Mutating an antibody against a RelE/ParE family toxin

The target is a type II toxin-antitoxin system RelE/ParE family toxin from Aliihoeflea: MELDIFVAPAARDDLDNAARYLAQRNPQAAISLFQQFDHLVDLIRARPFMGPAVASIKFIDMRKATMPPYVVYYRVTESAIEIARILHHARESERQKL

The starting antibody Fv, with its heavy chain (HC) and light chain (LC) each numbered sequentially: VH: QVQLLESGGGLVQPGRSLRLSCAASGFDIDLYYMHWVRQPPGKGLEWVSGSEGEYLDKVYADSVKGRFTISRDSAKNSLHLQMNSLRVEDTALYYCAKNGTEDPNIIIPGLGMDIWGQGTMVTVSS VL: AIRMTQSPSSLSASVGDRVTITCRASQSIGMELNWYQQKPGKAPNLLIYAADELHSGVPSRFSGSGSGTDFTLTISSLQPEDFATYYCQQSNSNLRTFGGGTKVEIK

The two are predicted to dock like this:
């Protein structure tokens, strides 16, 4: 059936920071971000392996899906899908901290 | 109308370089996973390289890693493959392909390679 | 890299036959398996994605099944335009891999 979705503390902070930044410029953009995130989560819940596994030693068991300009990193376990990070795709150094 | 058109193939000697181009029309390539796939004459398909976006992951088959570089030109809406240190075994028809998505606002490559170009031929021969 | 093994490498069949082609992955890929058709001198065309979903415009005589490591493409009643080479391809990893292909020829 469907696995539980858990948003890690770092990903929760990532999403909140992105929404806050967008809301200062355009409140509708912040609302759209949350709507896109919810839609992406629904897609991942339906097909957990749809986001491809990252081919990197540093990202063992990590998958990604992109909702431009953000990249969502997540893991699939036996019981859950953990949203690990939500990073702006232009932030190369932040992507390396995964 | 969604289309991909490859160019830049030709006959070259081993050790030389070529740069392939793939012009996209009808969609913004920066919003989609893009691929290079090759096919040696009379043989099967071999995935070569993939790119999610200009600043995102670039991935290469082991056979070309270190010699080939995938890139994009957002201003021209084009995908490129720089092929250095070419070998006879790189001889193939090179296709550019777009990965499909269930939602054009989300780059999640769940629908396979739904649009292909017609290919550009690369021949590496003494 | 994830190895994809297709079987058979070729087969001969007549119009109206039921044709099955199998694809095995060297490790579990979930449902992340695509099928392509390629006719001589043409680019490949997507037939099936997510193991069993028909791409837009693909005739209903094509179907896919399987999950994990074992996958099947079925053509329920072969038509003249179906004589082609078929490839499976995994998208579980961003390092994509194709199977070796299955050529379907006129008997």

All structures and binding effects described here are computed predictions, not measurements.

HC I106D with LC E32D: good idea or bad idea? HC I106 rests against target H39 and L40, while LC E32 forms a salt bridge with target R47 and touches F49. Bad idea: predicted binding drops sharply, and no reliable pose emerges. Aspartate probably suits neither site, bringing charge to a hydrophobic contact and shortening the reach toward the arginine.

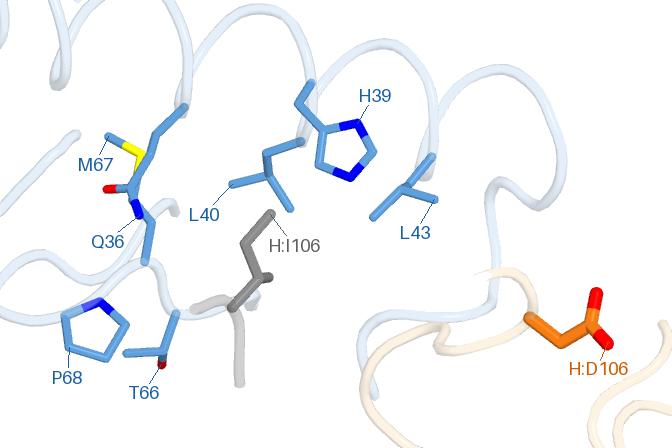
HC I106D overlaid on the baseline pose near target H39 and L40, with the old side chain gray, the new one orange and target residues blue. Dashes in these pictures mark polar contacts in a single prediction; some don't hold up in repeat predictions, and the text doesn't count them.

What is the verdict on HC L31F with LC I29E/Y49G? HC L31 has no stable contact, LC I29 grazes target F49, and framework residue LC Y49 grazes target R47. Strongly detrimental in the prediction, with no dependable pose. Such light contacts hardly explain it, though the LC mutations may remove support beneath the binding loops.

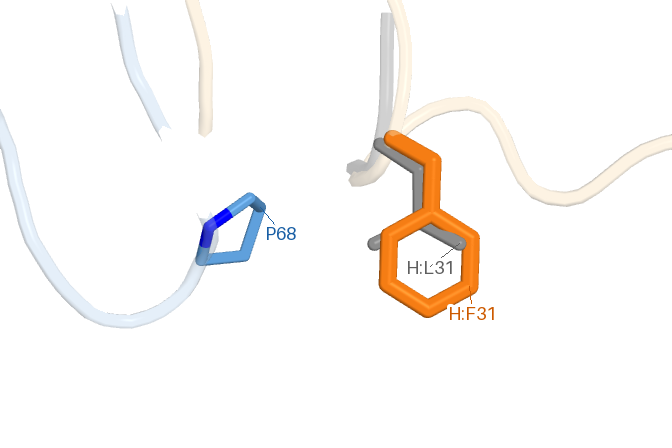
HC L31F overlaid on the baseline pose near target P68.

Would HC E102S with LC E32Q leave binding unaffected? HC E102 brushes target L43 and R47, and LC E32 pairs with that same arginine. No, predicted binding falls steeply and the pose becomes uncertain. Removing two negative charges near target R47 is a plausible cause.

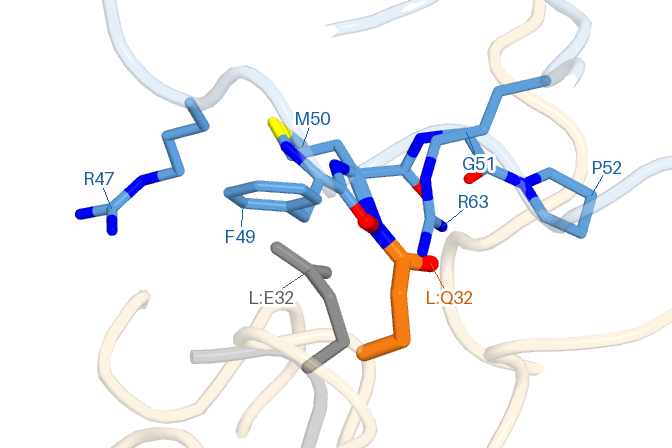
LC E32Q with target R47, F49, M50 and G51.

Is LC Y49M/N92Y a good idea? LC Y49 just reaches target R47, while LC N92 hydrogen bonds to target A53 and R63. No, the candidate is predicted to be far worse and cannot be placed reliably. A bulky tyrosine may disturb the asparagine's polar contacts, though either mutation could be responsible.

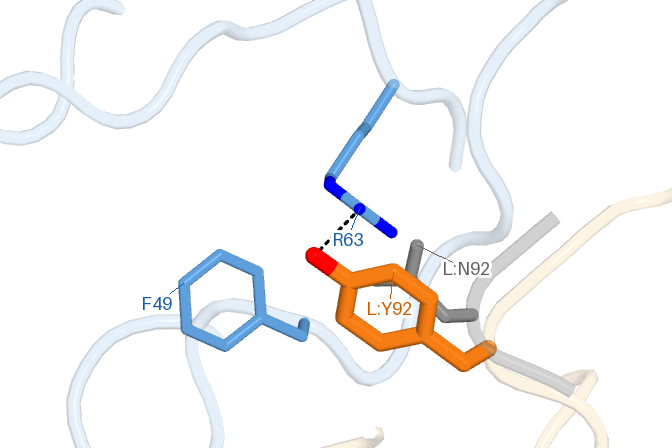
LC N92Y with target F49 and R63.

How does HC P104L/L111H fare? Both residues lie in CDR-H3, the third HC binding loop, and neither touches the target consistently. It is beneficial for predicted binding and becomes the baseline. The new residues make no lasting contact either, but HC E54 gains a salt bridge with target R91 and HC E102 settles against target M50. The benefit seems indirect, perhaps through a change in loop shape.

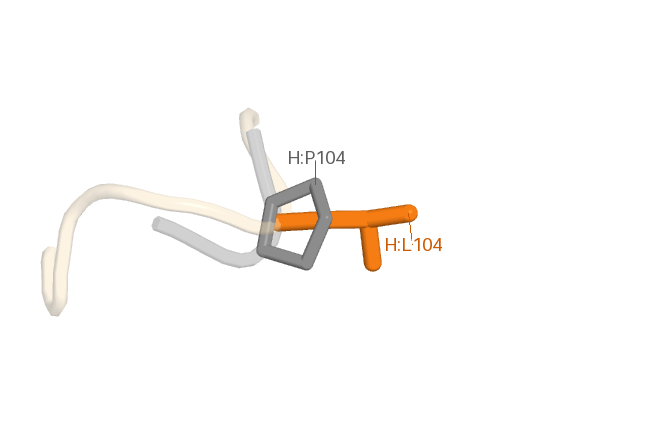
HC P104L, with no target residue close enough to be drawn.

Is binding indifferent to HC E54K with LC E32Q/N94E? HC E54 pairs with target R91 and LC E32 with target R47. LC N94 touches target P52 and V54 and hydrogen bonds to the backbone of A53 and A55. No, modelled binding is much weaker, with no trustworthy pose. Reversing one salt-bridging charge and neutralizing another probably contribute.

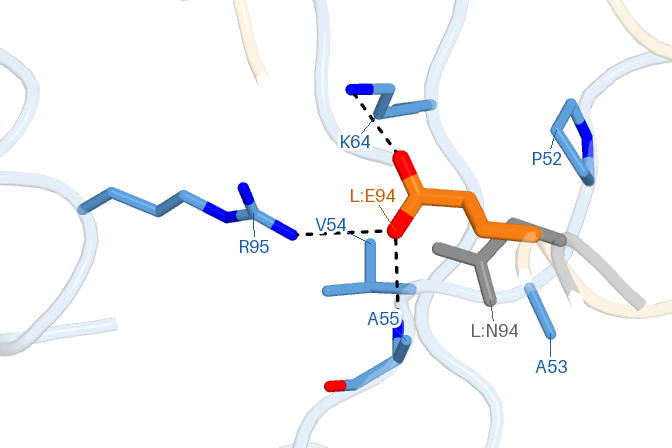
LC N94E with target P52 through A55, K64 and R95.

HC E52D/Y55G: helpful or harmful? In CDR-H2, HC E52 forms a salt bridge with target K64, and HC Y55 lies against target H89 and R91. Very helpful: predicted affinity rises greatly, and both mutations join the baseline.

The pose shifts. HC D52 keeps the bridge, HC G55 has no stable contact, HC E54 switches from target R91 to K64, and HC L31 reaches target P68 and H89. HC D57 loses its bridge to target K64, and HC Y33 leaves target P52. The smaller side chains may together let the antibody seat itself better.

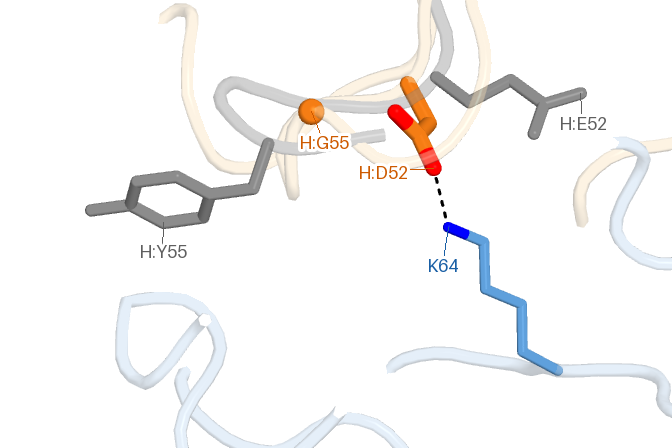
HC E52D/Y55G near target K64, with the old binder overlaid on the new pose.

What is the verdict on HC P109G with LC G30K/N92Y? HC P109 leans on target K64, LC G30 has no regular partner, and LC N92 now only skims target G51 and P52. Highly detrimental to predicted binding. Both new LC side chains reach target F49, but the pose moves, HC G109 makes only faint contact, and HC L104 loses target Q36 and H39. Trading a rigid proline for glycine may loosen CDR-H3.

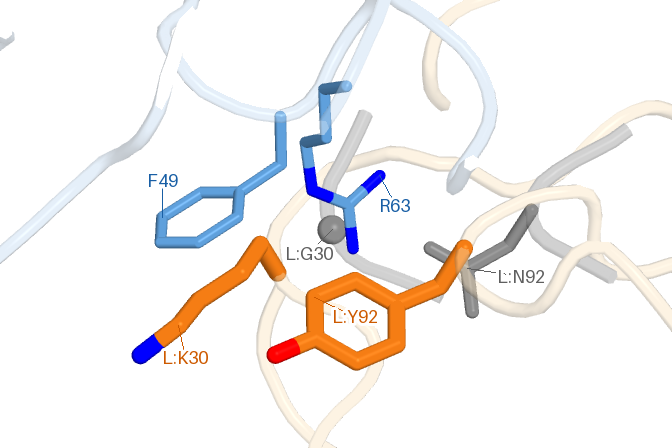
LC G30K/N92Y with target F49 and R63.

Is it true that LC G30K/E32Q leaves binding unchanged? LC G30 makes no consistent contact, whereas LC E32 bridges to target R47, touches M50 and G51, and hydrogen bonds to the G51 backbone. No, computed binding drops heavily and no clear pose is found. Glutamine keeps glutamate's size without its charge, so the lost salt bridge is the main suspect.

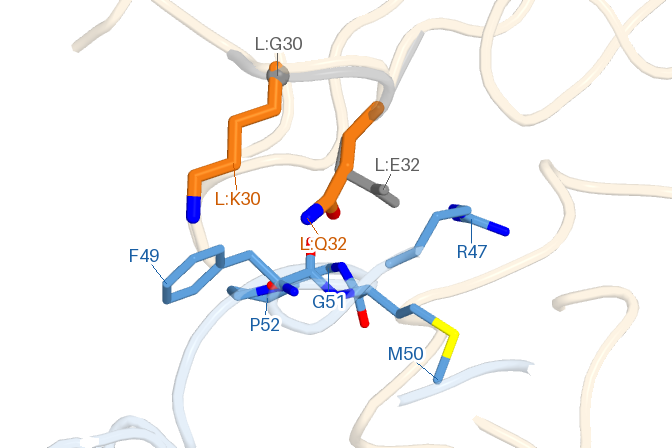
LC G30K/E32Q overlaid on the baseline pose near target R47 and F49 through P52.

Good idea or bad idea: HC Y33W/E54H/I106Y? HC Y33 brushes target K64, HC E54 pairs with that lysine and contacts target V71, H89 and R95, and HC I106 nestles among target H39, L40 and L43. Bad idea: the prediction is far worse and the pose unresolved. The candidate gives up an acid beside the lysine, and its larger rings may not fit.

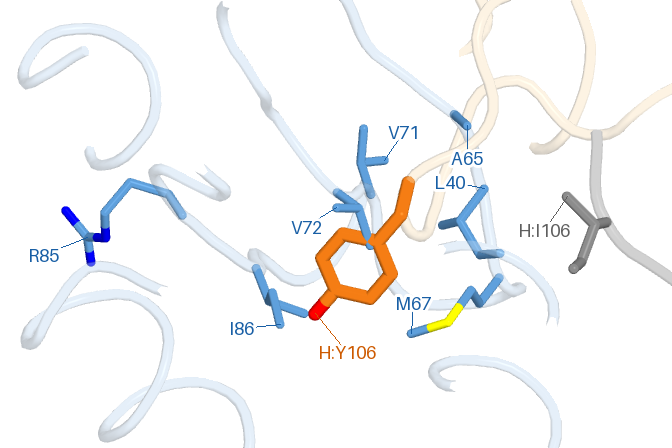
HC I106Y overlaid on the baseline pose, with target L40, A65, M67 and V71.

Where does HC D103P/N105G with LC G30K land? HC D103 sits against target H39, HC N105 lightly meets target Q36, T66 and P68, and LC G30 has no stable partner. Predicted binding improves, making this the baseline.

LC K30 lies against target F49, while HC P103 and G105 make only glancing contacts. HC G110 gains a backbone hydrogen bond with target M50, HC P109 moves from target K64 to P52, and HC E54 leaves target V71. Proline and glycine may favor a better-fitting turn, and lysine's hydrocarbon stem suits an aromatic neighbor, but their contributions cannot be separated.

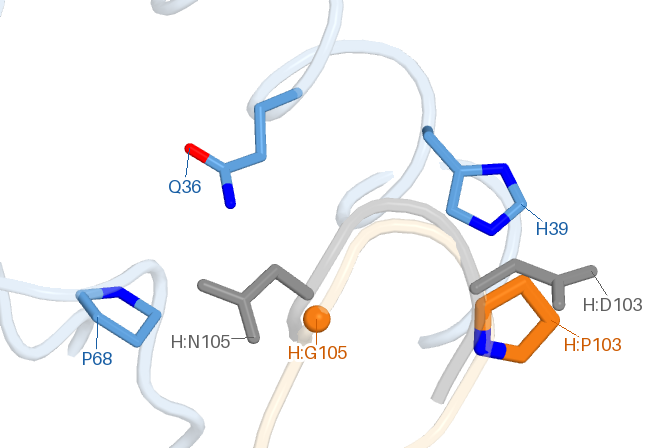
HC D103P/N105G with target Q36, H39 and P68.

Would binding stay the same after HC I108L with LC N92Y? HC I108 touches target M50, and LC N92 grazes target G51 and P52. No, it is predicted to drop. HC L108 adds target A65 and LC Y92 meets target F49, but HC E102 loses its salt bridge to target R47 and LC E32 its hydrogen bond to target G51. The added packing apparently fails to repay those polar losses.

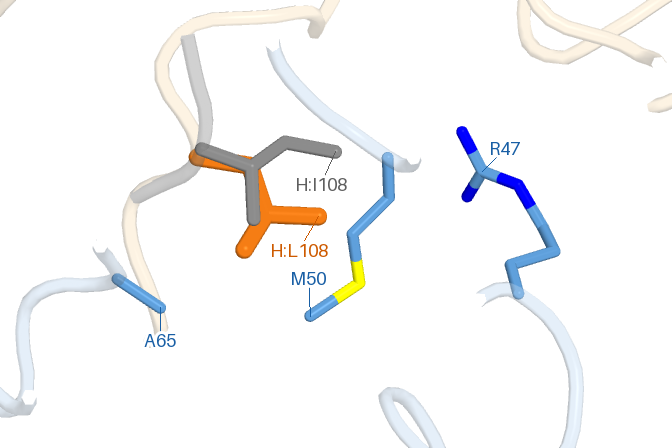
HC I108L with target R47, M50 and A65.

HC K58T with LC S93T: good move or bad? HC K58 has no lasting contact, and LC S93 only skims target P52. Neither, really: predicted binding holds steady, and the baseline is kept. The threonines engage no more than their predecessors, which probably explains the tolerance, although HC I107 gains packing against target T66.

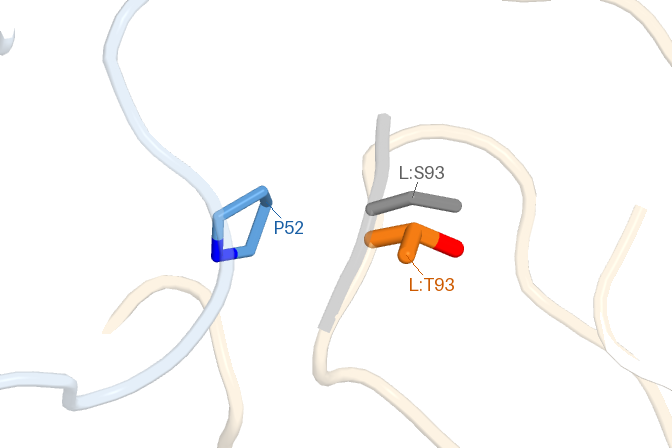
LC S93T with target P52.

What is the verdict on HC E102S with LC E32L? Both glutamates form salt bridges with target R47, and LC E32 also holds target M50 and G51. Severely detrimental in the prediction, leaving no credible pose. Neither replacement can balance the arginine's charge, and leucine's side chain cannot hydrogen bond, which likely accounts for the loss.

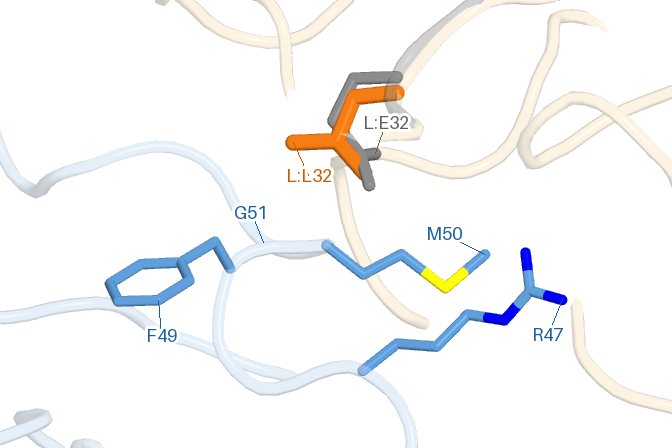
LC E32L with target R47, F49, M50 and G51.

Does HC I108L with LC E32Q/R96F leave binding intact? HC I108 contacts target M50, LC E32 engages target R47, M50 and G51, and LC R96 rests on target P52. No, expected binding falls a long way. HC L108 adds target A65 and LC F96 retains target P52, but LC Q32 turns to target F49 and makes no salt bridge. Extra hydrophobic contact again seems a poor substitute for the charge pair.

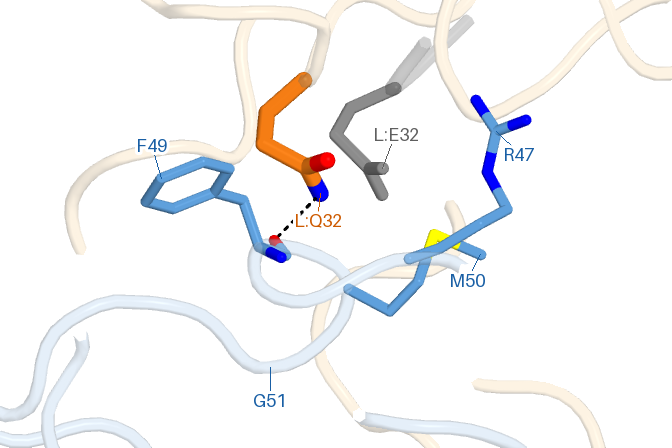
LC E32Q with target R47 and F49 through G51.

Is LC M31D/N92Y/N94E a good idea or a bad one? LC M31 has no regular contact, LC N92 brushes target G51 and P52, and LC N94 touches target P52 and hydrogen bonds to the A53 backbone. A bad one, with much weaker predicted binding. LC Y92 gains hydrogen bonds to target A53 and R63, and LC E94 a salt bridge to target K64. However, the pose shifts and HC L31 loses target P68 and H89, so the LC gains may come at the HC's expense.

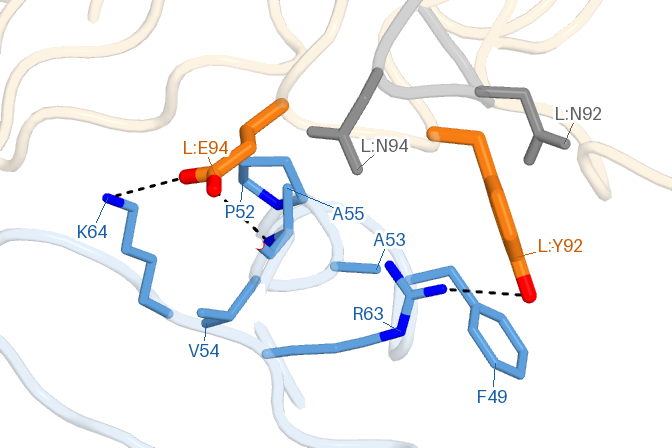
LC N92Y/N94E with target F49, P52 through A55, R63 and K64.

How does HC E102R/P103L/I107S come out? HC E102 pairs with target R47, HC P103 grazes target H39, and HC I107 touches target P68 and shares a backbone hydrogen bond with T66. Very detrimental, as modelled. The pose changes and none of the new residues keeps a stable contact. Repulsion between arginines and the loss of a hydrophobic side chain could both displace the loop.

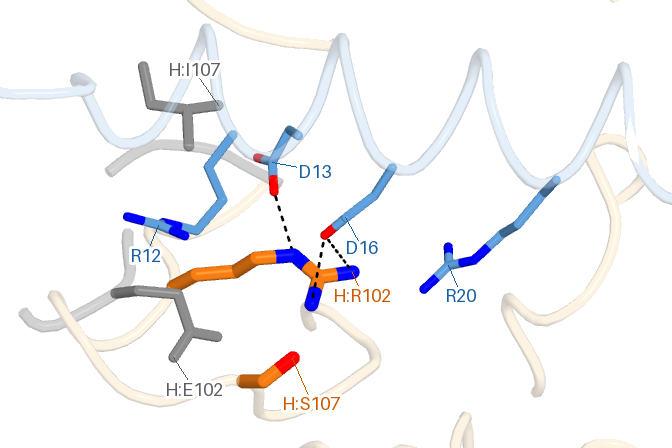
HC E102R/I107S with target R12, D13, D16 and R20, the old binder overlaid on the new pose.

Is binding unaffected by HC E102D with LC S91W/N92W? HC E102 bridges to target R47, and both LC residues lightly meet target G51 and P52. No, predicted binding drops sharply, without a convincing pose. Aspartate may fall short of the arginine, and two tryptophans may crowd the target loop.

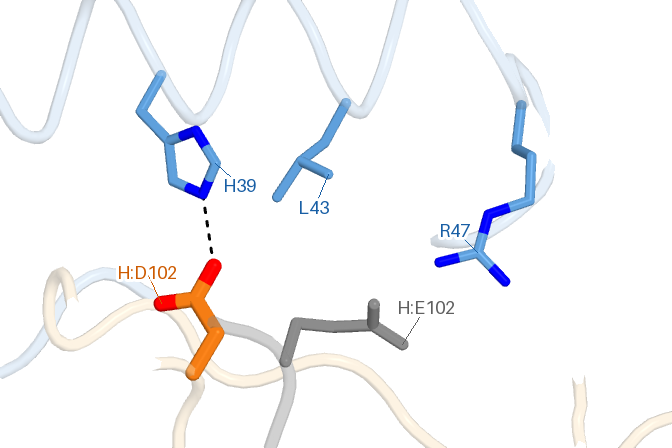
HC E102D with target H39, L43 and R47.

The best design overall carries HC E52D/Y55G/D103P/P104L/N105G/L111H and LC G30K, has a confidently modelled interface, and is predicted to bind far better than the start: VH: QVQLLESGGGLVQPGRSLRLSCAASGFDIDLYYMHWVRQPPGKGLEWVSGSDGEGLDKVYADSVKGRFTISRDSAKNSLHLQMNSLRVEDTALYYCAKNGTEPLGIIIPGHGMDIWGQGTMVTVSS VL: AIRMTQSPSSLSASVGDRVTITCRASQSIKMELNWYQQKPGKAPNLLIYAADELHSGVPSRFSGSGSGTDFTLTISSLQPEDFATYYCQQSNSNLRTFGGGTKVEIK

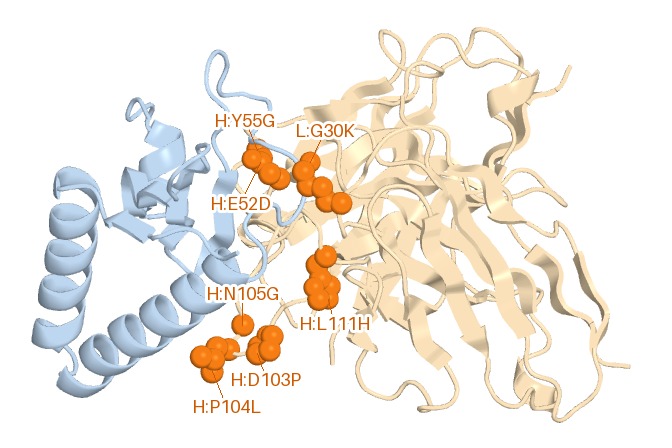
The final complex, with the target pale blue, the binder pale orange and side chains that differ from the start as orange spheres.

The predictions favor acids facing the target's basic residues: glutamates at LC 32 and HC 102 for target R47, and HC D52 and E54 for target K64. They also favor an aliphatic CDR-H3, with HC L104 on target H39, HC I106 on target H39 and L40, and HC I107, I108 and P109 on target P68, M50 and P52 respectively. That loop's backbone hydrogen bonds to target Q36, M50 and T66. Around it, HC L31 covers target P68 and H89, the long LC K30 and R96 meet target F49 and P52, and the polar HC D57 and LC N94 bond to the target backbone between A53 and S56. Smaller residues at HC 52 and 55 are favored as a pair.

The predictions disfavor candidates that shorten, neutralize or reverse the acids facing target R47, put aspartate or tyrosine at HC 106, or place a large aromatic at LC 92. Each of these changes comes with other mutations, so individual blame remains an inference. Overall, predicted binding benefits more from adjusting the loops while keeping acids at target R47 and K64 than from adding contacts that disturb the existing fit.